Substitutions in a minibinder against a Cupriavidus DUF6471 protein

The target is a DUF6471 domain-containing protein from Cupriavidus.

Target sequence: MRLHCETIVAHIDTPWTRLASLTARGLLARKGCTYDELSRTLGSIGIEESPKSVELRIQRGAFRCSFFLQLVCALHADLPTALQRILDNKTTWEDACREIALAHLPEGAFSPRLSKRLEQAGIHISPTQLESRVNSGTFSFALLLQLSHVYPIPGLERFVDCSDVAKAASEADVAHP

Starting binder sequence: SAARRKRRIRRRLRRRFRKLMRRMQRAIRAAGRNSPAGKEIQKLMFKAQIRFVRRMQRLERSS

A model of the two together, with the target as the first chain:
Amino acid sequence: MRLHCETIVAHIDTPWTRLASLTARGLLARKGCTYDELSRTLGSIGIEESPKSVELRIQRGAFRCSFFLQLVCALHADLPTALQRILDNKTTWEDACREIALAHLPEGAFSPRLSKRLEQAGIHISPTQLESRVNSGTFSFALLLQLSHVYPIPGLERFVDCSDVAKAASEADVAHP
Amino acid sequence: SAARRKRRIRRRLRRRFRKLMRRMQRAIRAAGRNSPAGKEIQKLMFKAQIRFVRRMQRLERSS
């Protein structure tokens, strides 16, 4: 039986989690924000996490999309208009994440065709799994970045360059035989 | 100075809001996160968070 590296490591270090980490760290760098300051700022909006714990979470890049929204809200003086509208009209962080992911998806988009386009970008997820993760609003920021390669996600361009998304997709595709 | 006073006001507002968030989180835990009461408190908490974010953004811009 061989359930070694692929099972244990599959969720930790990919081009997408590295891009998610870089995006969050880039936001901190642009704001001149230390992890001590970030921990305090997140605490002020009800997210209790030590500076070391939040640093590790950001470095791993596997954090939820809702966490990235919370970073943006905590650190930005001006939110993208599309994001601000969603936050004003939703009742939970998860509902906001769901709306961000679905804003430009046509009805019925969770199909083998979308799954195949994601697969060509190195993203292996069934239509059922994708729909479940998106509809719950508990998906990772890395998954949102993956989706942004396939269809536009309004406001995301403020935080990550489309060329970096394309580069991550290319690297993920090469790593998959 | 005006800049120093603004920093003190923001720090005080953040401290007060953090206490409110801790109180609401305790209420959610006591009610149960999946209970109707717990879900209602979570909605109120989210709305308070967004309102507070907007207030802090306005204070930043009003320099």

All structures and binding outcomes here are computed from models of the complex, and none is measured.

Variant 1. Arg22 to Asp alters a residue in the binder's first helix that forms a salt bridge with Glu48, on a target loop. The variant scores below the parent sequence, which is retained. No reliable bound arrangement emerges. The likely reason is charge reversal, since a carboxylate would repel the glutamate that arginine attracts.

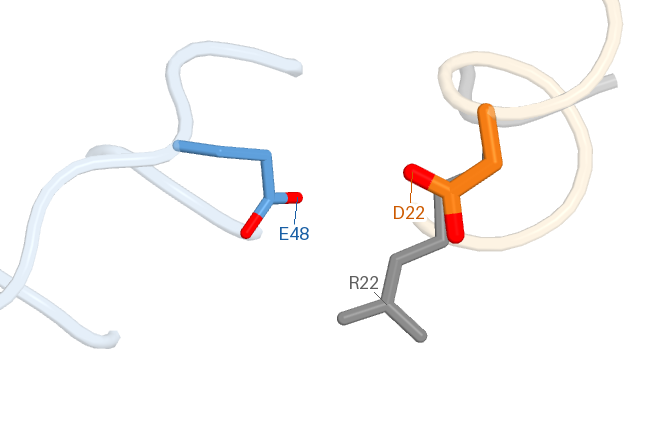
Arg22 to Asp near target Glu48, with the old side chain in gray, the new one in orange and target residues in blue. Here and below, any dashes link polar atoms that lie close in one sampled model; the description keeps to bonds found in a majority of the models.

Variant 2. Arg18 to Gln replaces a first-helix residue that lies against target Gly43 and Ser44 and pairs with Glu48. Predicted affinity falls, and the substitution is dropped. Gln18 keeps the packing and hydrogen bonds to the Gly43 backbone, but being neutral it cannot form the salt bridge, which may account for the decline. Elsewhere, binder Met56 meets target His76, and binder Gln57 leaves Ala77.

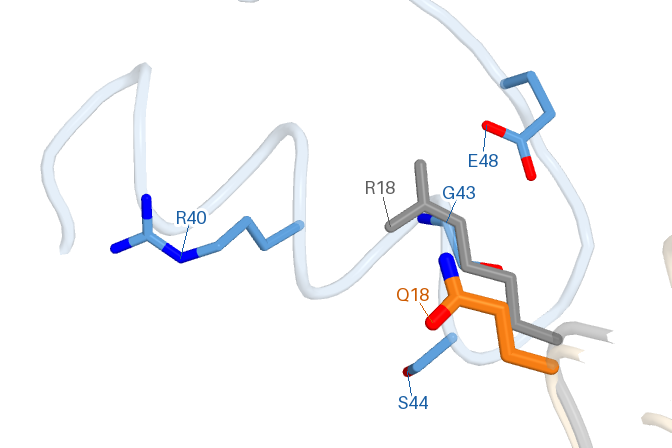
Arg18 to Gln, with target Arg40, Gly43, Ser44 and Glu48.

Variant 3. Gln57 to Glu falls in the binder's second helix, where the glutamine hydrogen bonds to the backbone of target His76 and rests on Ala77. The variant underperforms in silico by a wide margin and is discarded. Its placement on the target is uncertain. Glutamate cannot donate a hydrogen bond to a backbone carbonyl, and its charge probably suits a loop containing target Asp78 poorly.

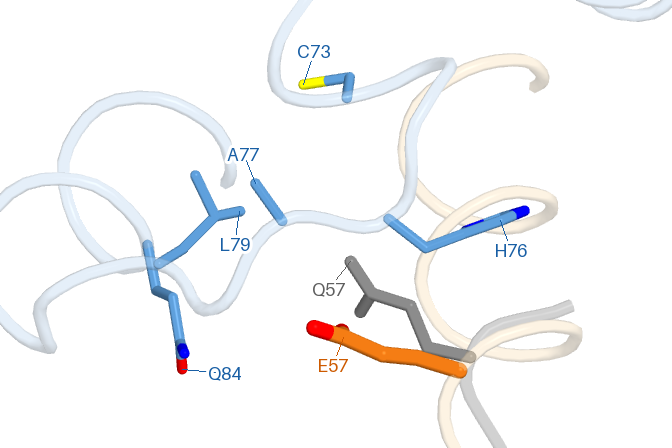
Gln57 to Glu, with target Cys73, His76, Ala77, Leu79 and Gln84.

Variant 4. Gln57 to Arg exchanges the same contacts with target His76 and Ala77 for a longer, positive side chain. Predicted affinity is essentially unchanged, so the parent sequence stands. Arg57 lies along His76 and hydrogen bonds to the Ala77 backbone, apparently an even trade.

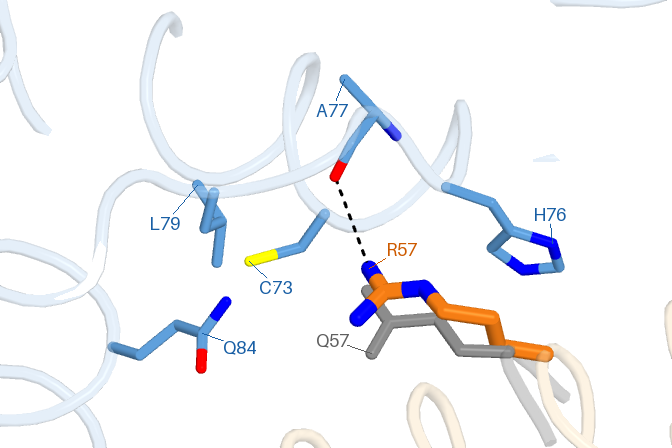
Gln57 to Arg, with target Cys73, His76, Ala77, Leu79 and Gln84.

Variant 5. Gln57 to Val puts a short, branched residue in place of the glutamine facing target His76 and Ala77. The modelled interaction gets weaker, and Gln57 stays. Valine touches only Ala77. Its limited reach, lack of polar groups and low helix propensity could all contribute.

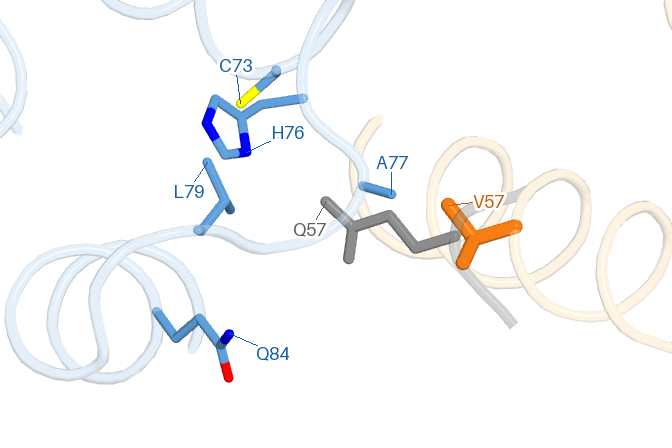
Gln57 to Val, with target Cys73, His76, Ala77, Leu79 and Gln84.

Variant 6. Met21 to Gln changes a first-helix residue that covers target Ile45 and Gly46. This variant scores far below the parent sequence and is set aside. The model gives no dependable complex to inspect. Glutamine may hold its amide against Ile45 without a suitable hydrogen-bond partner, but no contacts are available to confirm this.

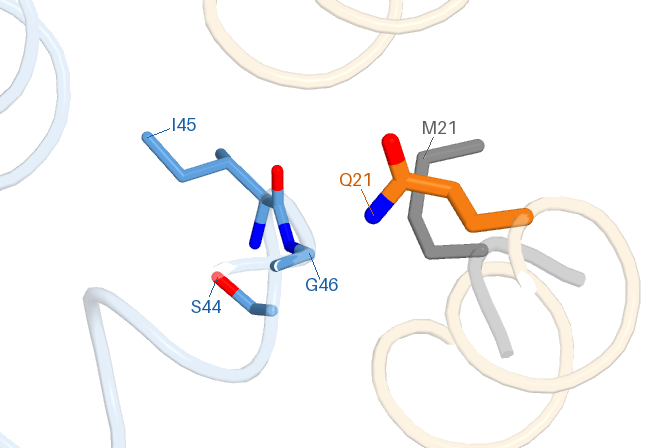
Met21 to Gln, with target Ser44, Ile45 and Gly46.

Variant 7. Arg18 to Phe is combined with Phe46 to Leu. Arg18 contacts target Gly43, Ser44 and Glu48, while Phe46, in the second helix, sits against the target stretch from Lys90 to Trp93. Predicted affinity falls sharply, and neither substitution is kept. The binder finds no well-defined position. Loss of the charge at 18, loss of the aromatic surface at 46, or both could be responsible.

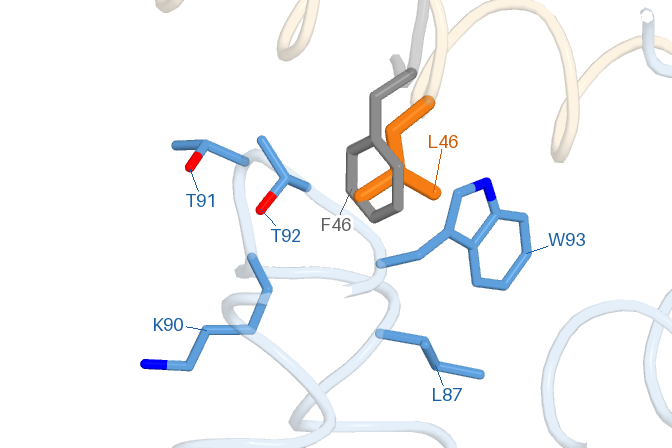
Phe46 to Leu, with target Leu87, Lys90, Thr91, Thr92 and Trp93.

Variant 8. Phe17 to Leu accompanies Arg61 to Val. Phe17 touches target Ile45, and Arg61, near the binder's C-terminus, bonds to the Ala77 backbone and pairs with Asp78. The variant scores about level with the parent sequence, which remains in place. Leu17 contacts Ser44 and Ile45, whereas Val61 makes no lasting contact. Binder Gln57 also loses its hold on His76 and Ala77, while Met56 gains His76. Either these lost contacts matter little or the new packing offsets them.

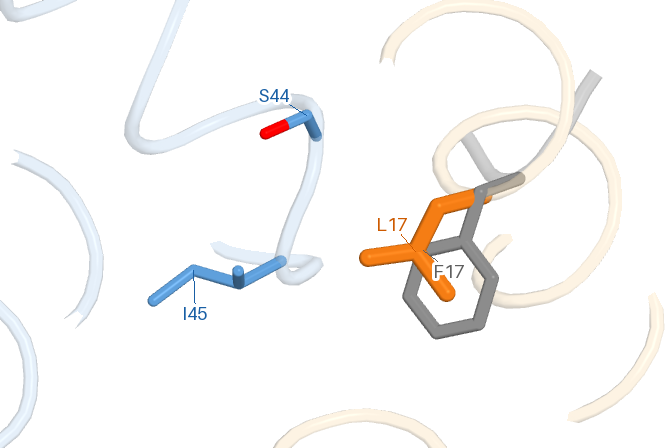
Phe17 to Leu, with target Ser44 and Ile45.

Variant 9. Phe46 to Tyr adds a hydroxyl to the ring that lies against target Lys90, Thr91, Thr92 and Trp93. The modelled interaction gets much stronger, and this variant becomes the parent sequence. Tyr46 preserves the ring's packing and adds a hydrogen bond to the backbone of target Leu87. The hydroxyl probably satisfies a backbone group that phenylalanine cannot, anchoring the ring in place. The gain comes even though binder Gln57 loses its hydrogen bond to His76.

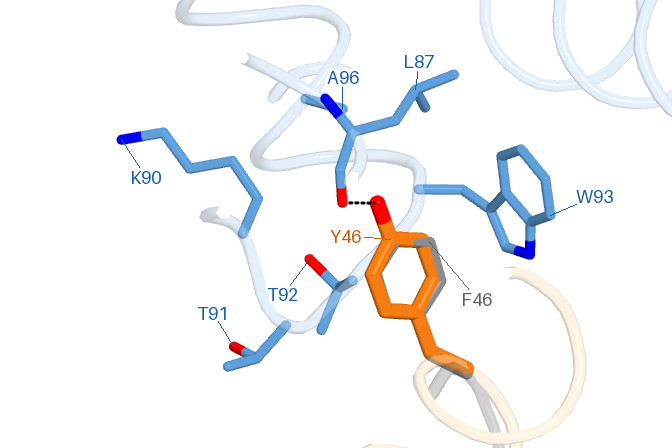
Phe46 to Tyr, with target Leu87, Lys90, Thr91, Thr92, Trp93 and Ala96.

Variant 10. Arg18 to Gln is now made alongside the inherited Tyr46, with the arginine still contacting target Gly43, Ser44 and Glu48. Predicted affinity holds roughly steady, and Arg18 is retained. Gln18 again trades the salt bridge for a hydrogen bond to the Gly43 backbone, and binder Gln25 loses its bond to target Gly46. The contacts do not explain the difference from variant 2, although Tyr46 may make the complex less dependent on this salt bridge.

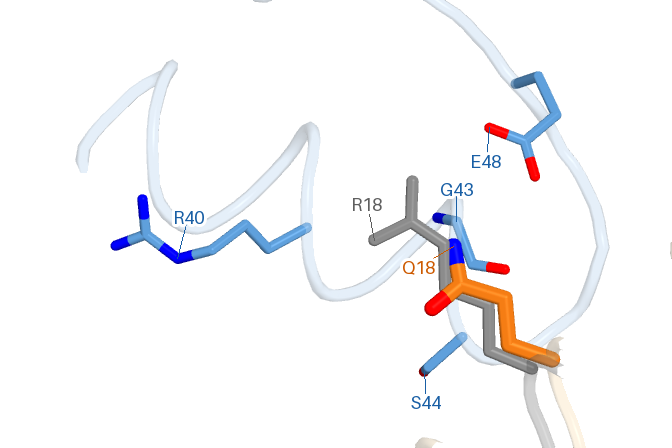
Arg18 to Gln in the Tyr46 binder, with target Arg40, Gly43, Ser44 and Glu48.

Variant 11. The substitutions are Arg18 to Leu, Met21 to His, Lys47 to Arg and Ile50 to Met. On the target, Arg18 engages Gly43, Ser44 and Glu48, and Met21 covers Ile45 and Gly46. Lys47 bonds to the Asp88 and Lys90 backbones and touches Thr91, while Ile50 meets Leu87 and Trp93. The combination scores far below the parent sequence and is rejected. Leu18 keeps only Ser44, His21 only Gly46 and Met50 only Trp93, and Arg47 merely grazes the target. Binder Arg22 and Gln25 also lose their bonds to Glu48 and Gly46. Contacts thin along both helices, so no single substitution can be blamed.

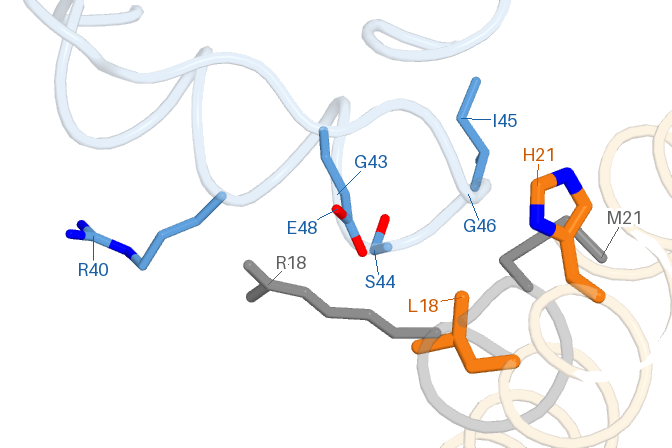
Arg18 to Leu and Met21 to His, with target Arg40, Gly43, Ser44, Ile45, Gly46 and Glu48.

Variant 12. Arg18 to His is joined by Phe52 to Ser, Val53 to Ile and Gln57 to Arg. Arg18 has its usual contacts with target Gly43, Ser44 and Glu48, Phe52 rests on Ile45, Val53 rests on Cys73, and Gln57 only brushes the region around His76. A large drop in predicted affinity follows, leaving the parent sequence unchanged. Ile53 reaches Ile45, Cys73 and Trp93, and Arg57 meets His76. However, His18 touches Glu48 without a salt bridge, and both Ser52 and binder Met21 lose Ile45. Uncovering that hydrophobic residue is one plausible cost among several.

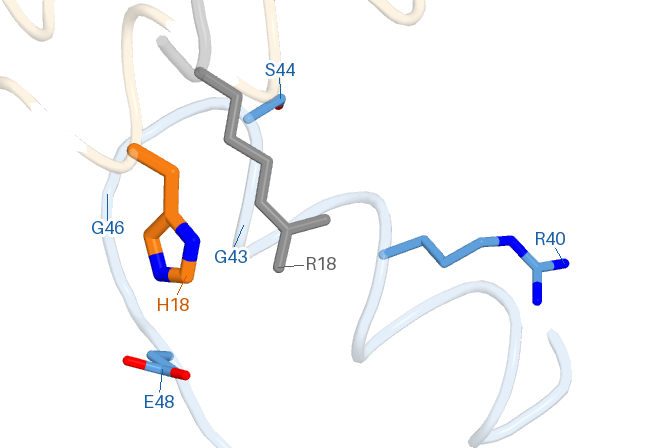
Arg18 to His, with target Arg40, Gly43, Ser44, Gly46 and Glu48.

Variant 13. Arg18 to Ala is paired with Lys43 to His. The arginine contacts target Gly43, Ser44 and Glu48, and the lysine, in the second helix, leans on Thr91. The pair underperforms the parent sequence in silico and is not carried forward. His43 keeps the Thr91 contact, while Ala18 touches only Ser44. Binder Arg22 also separates from Glu48, leaving that glutamate without a salt bridge. This seems the likelier cause, though the substitutions are not tested separately.

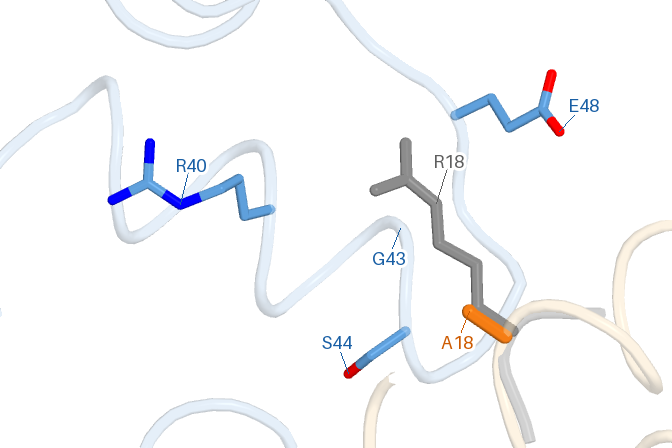
Arg18 to Ala, with target Arg40, Gly43, Ser44 and Glu48.

Variant 14. Val53 to Phe comes with Gln57 to Arg. The valine touches only target Cys73, and the glutamine sits loosely near His76. Predicted affinity rises, and both substitutions enter the parent sequence. Phe53 spans target Ile45, Cys73, Ala74 and Trp93, and Arg57 lies against His76. The first helix readjusts, with binder Arg14 gaining a backbone hydrogen bond to Ser44 and Phe17 leaving Ile45. The ring plausibly fills a hydrophobic hollow that valine leaves open. Arg57 alone makes little difference in variant 4, which points toward Phe53, but that comparison involves a different parent sequence.

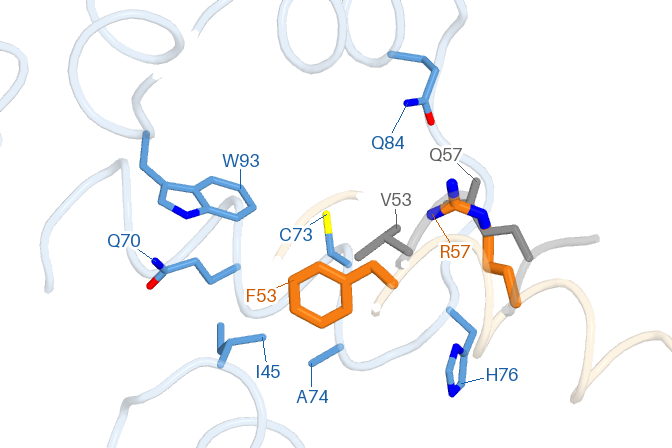
Val53 to Phe and Gln57 to Arg, with target Ile45, Gln70, Cys73, Ala74, His76, Gln84 and Trp93.

Variant 15. This variant carries Arg18 to Ile, Lys43 to Phe, Phe53 to Leu and Arg57 to Met. On the target, Arg18 contacts Gly43 and Glu48, Lys43 contacts Thr91, Phe53 occupies the hollow beside Trp93, and Arg57 meets His76. The modelled interaction gets much weaker, and all are discarded. Leu53 and Phe43 keep their predecessors' partners, but Ile18 touches only Ser44 and Met57 shifts to Ala74 and Leu75. Binder Met21 loses Ile45 and Gly46, and binder Glu60 approaches the like-charged Glu37. The lost packing and less favorable charge balance may both contribute.

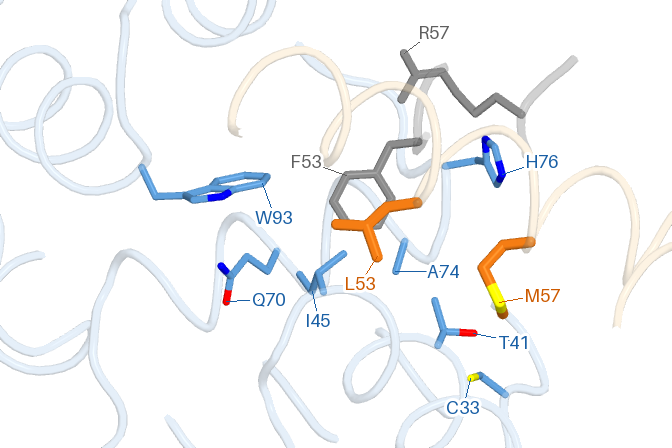
Phe53 to Leu and Arg57 to Met, with target Cys33, Thr41, Ile45, Gln70, Ala74, His76 and Trp93.

Variant 16. Met21 to Val, Lys43 to Ser, Ile50 to Met and Phe53 to Trp are made together. Met21 covers target Ile45 and Gly46, Lys43 touches Thr91, Ile50 now touches only Trp93, and Phe53 spans Ile45, Cys73, Ala74 and Trp93. The variant scores below the parent sequence and is not adopted. Val21 keeps Ile45, Ser43 scarcely reaches Thr91, and Met50 adds Leu87. Trp53 abandons Ile45, Ala74 and Trp93, lying instead against Val72, Cys73, His76, Leu79 and Leu87 and bonding to the Ala77 backbone. The indole may be too large for the hollow, although the other substitutions could share the cost.

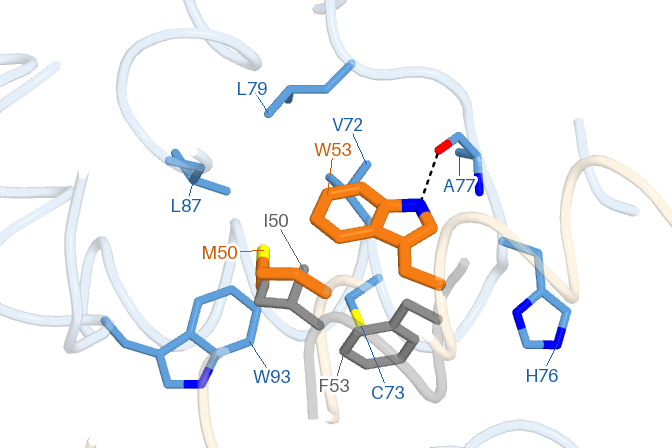
Phe53 to Trp and Ile50 to Met, with target Val72, Cys73, His76, Ala77, Leu79, Leu87 and Trp93.

Variant 17. Ile9 to Ala is combined with Met21 to Asn, Lys43 to His and Ile50 to Leu. Ile9 has no persistent target contact, Met21 covers target Ile45 and Gly46, Lys43 touches Thr91, and Ile50 touches Trp93. The variant outperforms the parent sequence in silico and replaces it. Ala9 stays clear of the target. Asn21 touches Ile45 and hydrogen bonds to its backbone, His43 adds a hydrogen bond to Thr91, and Leu50 reaches both Leu87 and Trp93. Binder Arg57 gains a salt bridge with Asp78, while Gln25 loses its bond to Gly46. The shorter asparagine may position its amide better than the glutamine of variant 6, but the gain cannot be assigned to any one substitution.

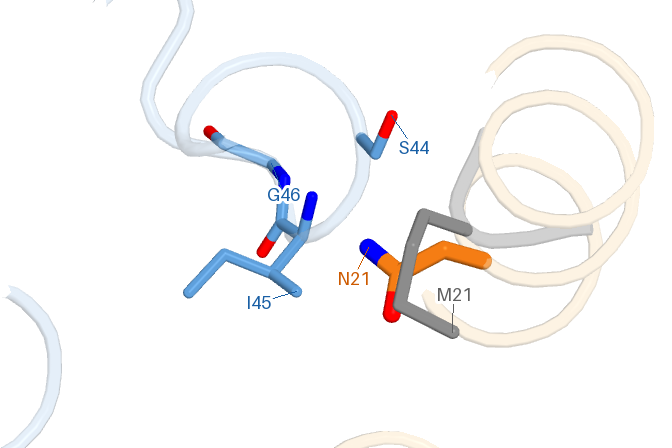
Met21 to Asn, with target Ser44, Ile45 and Gly46.

Variant 17 is the best design overall. It scores far above the starting binder, and its interface is modelled with confidence. It differs from the start at Ala9, Asn21, His43, Tyr46, Leu50, Phe53 and Arg57.

Final binder sequence: SAARRKRRARRRLRRRFRKLNRRMQRAIRAAGRNSPAGKEIQHLMYKAQLRFFRRMRRLERSS

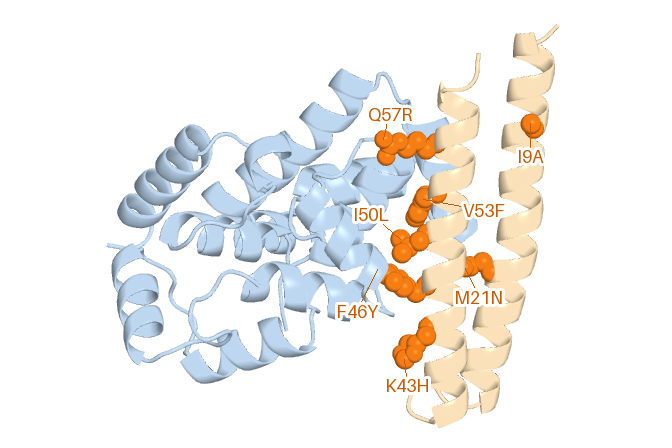
The final complex, with the target in pale blue, the binder in pale orange and side chains that differ from the start as orange spheres.

The predictions favor a second helix that covers the target's hydrophobic surface around Ile45, Cys73, Leu87 and Trp93. The clearest preference is tyrosine at binder position 46, whose ring lies along target Lys90 to Trp93 while its hydroxyl bonds to the Leu87 backbone. Phenylalanine at 53 and leucine at 50 extend this packing, though both are supported only in combination with other substitutions. Binder Phe52, Gln49 and Lys47 are retained, supplying cover for Ile45 and hydrogen bonds to the target backbone.

Around this core, the models favor positive or hydrogen-bonding side chains. Binder Arg18 and Arg22 face target Glu48, although glutamine at 18 is tolerated once Tyr46 is present. Arg57 and Arg61 face Asp78, with Arg61 apparently the less critical. Asn21 and His43 suit target Ile45 and Thr91 in the final combination. The predictions disfavor acidic residues at binder positions 22 and 57, valine at 57 and glutamine at 21. Less certainly, they argue against leaving Glu48 unpaired, shrinking the aromatic residues at 46 or 52, or enlarging 53 to tryptophan.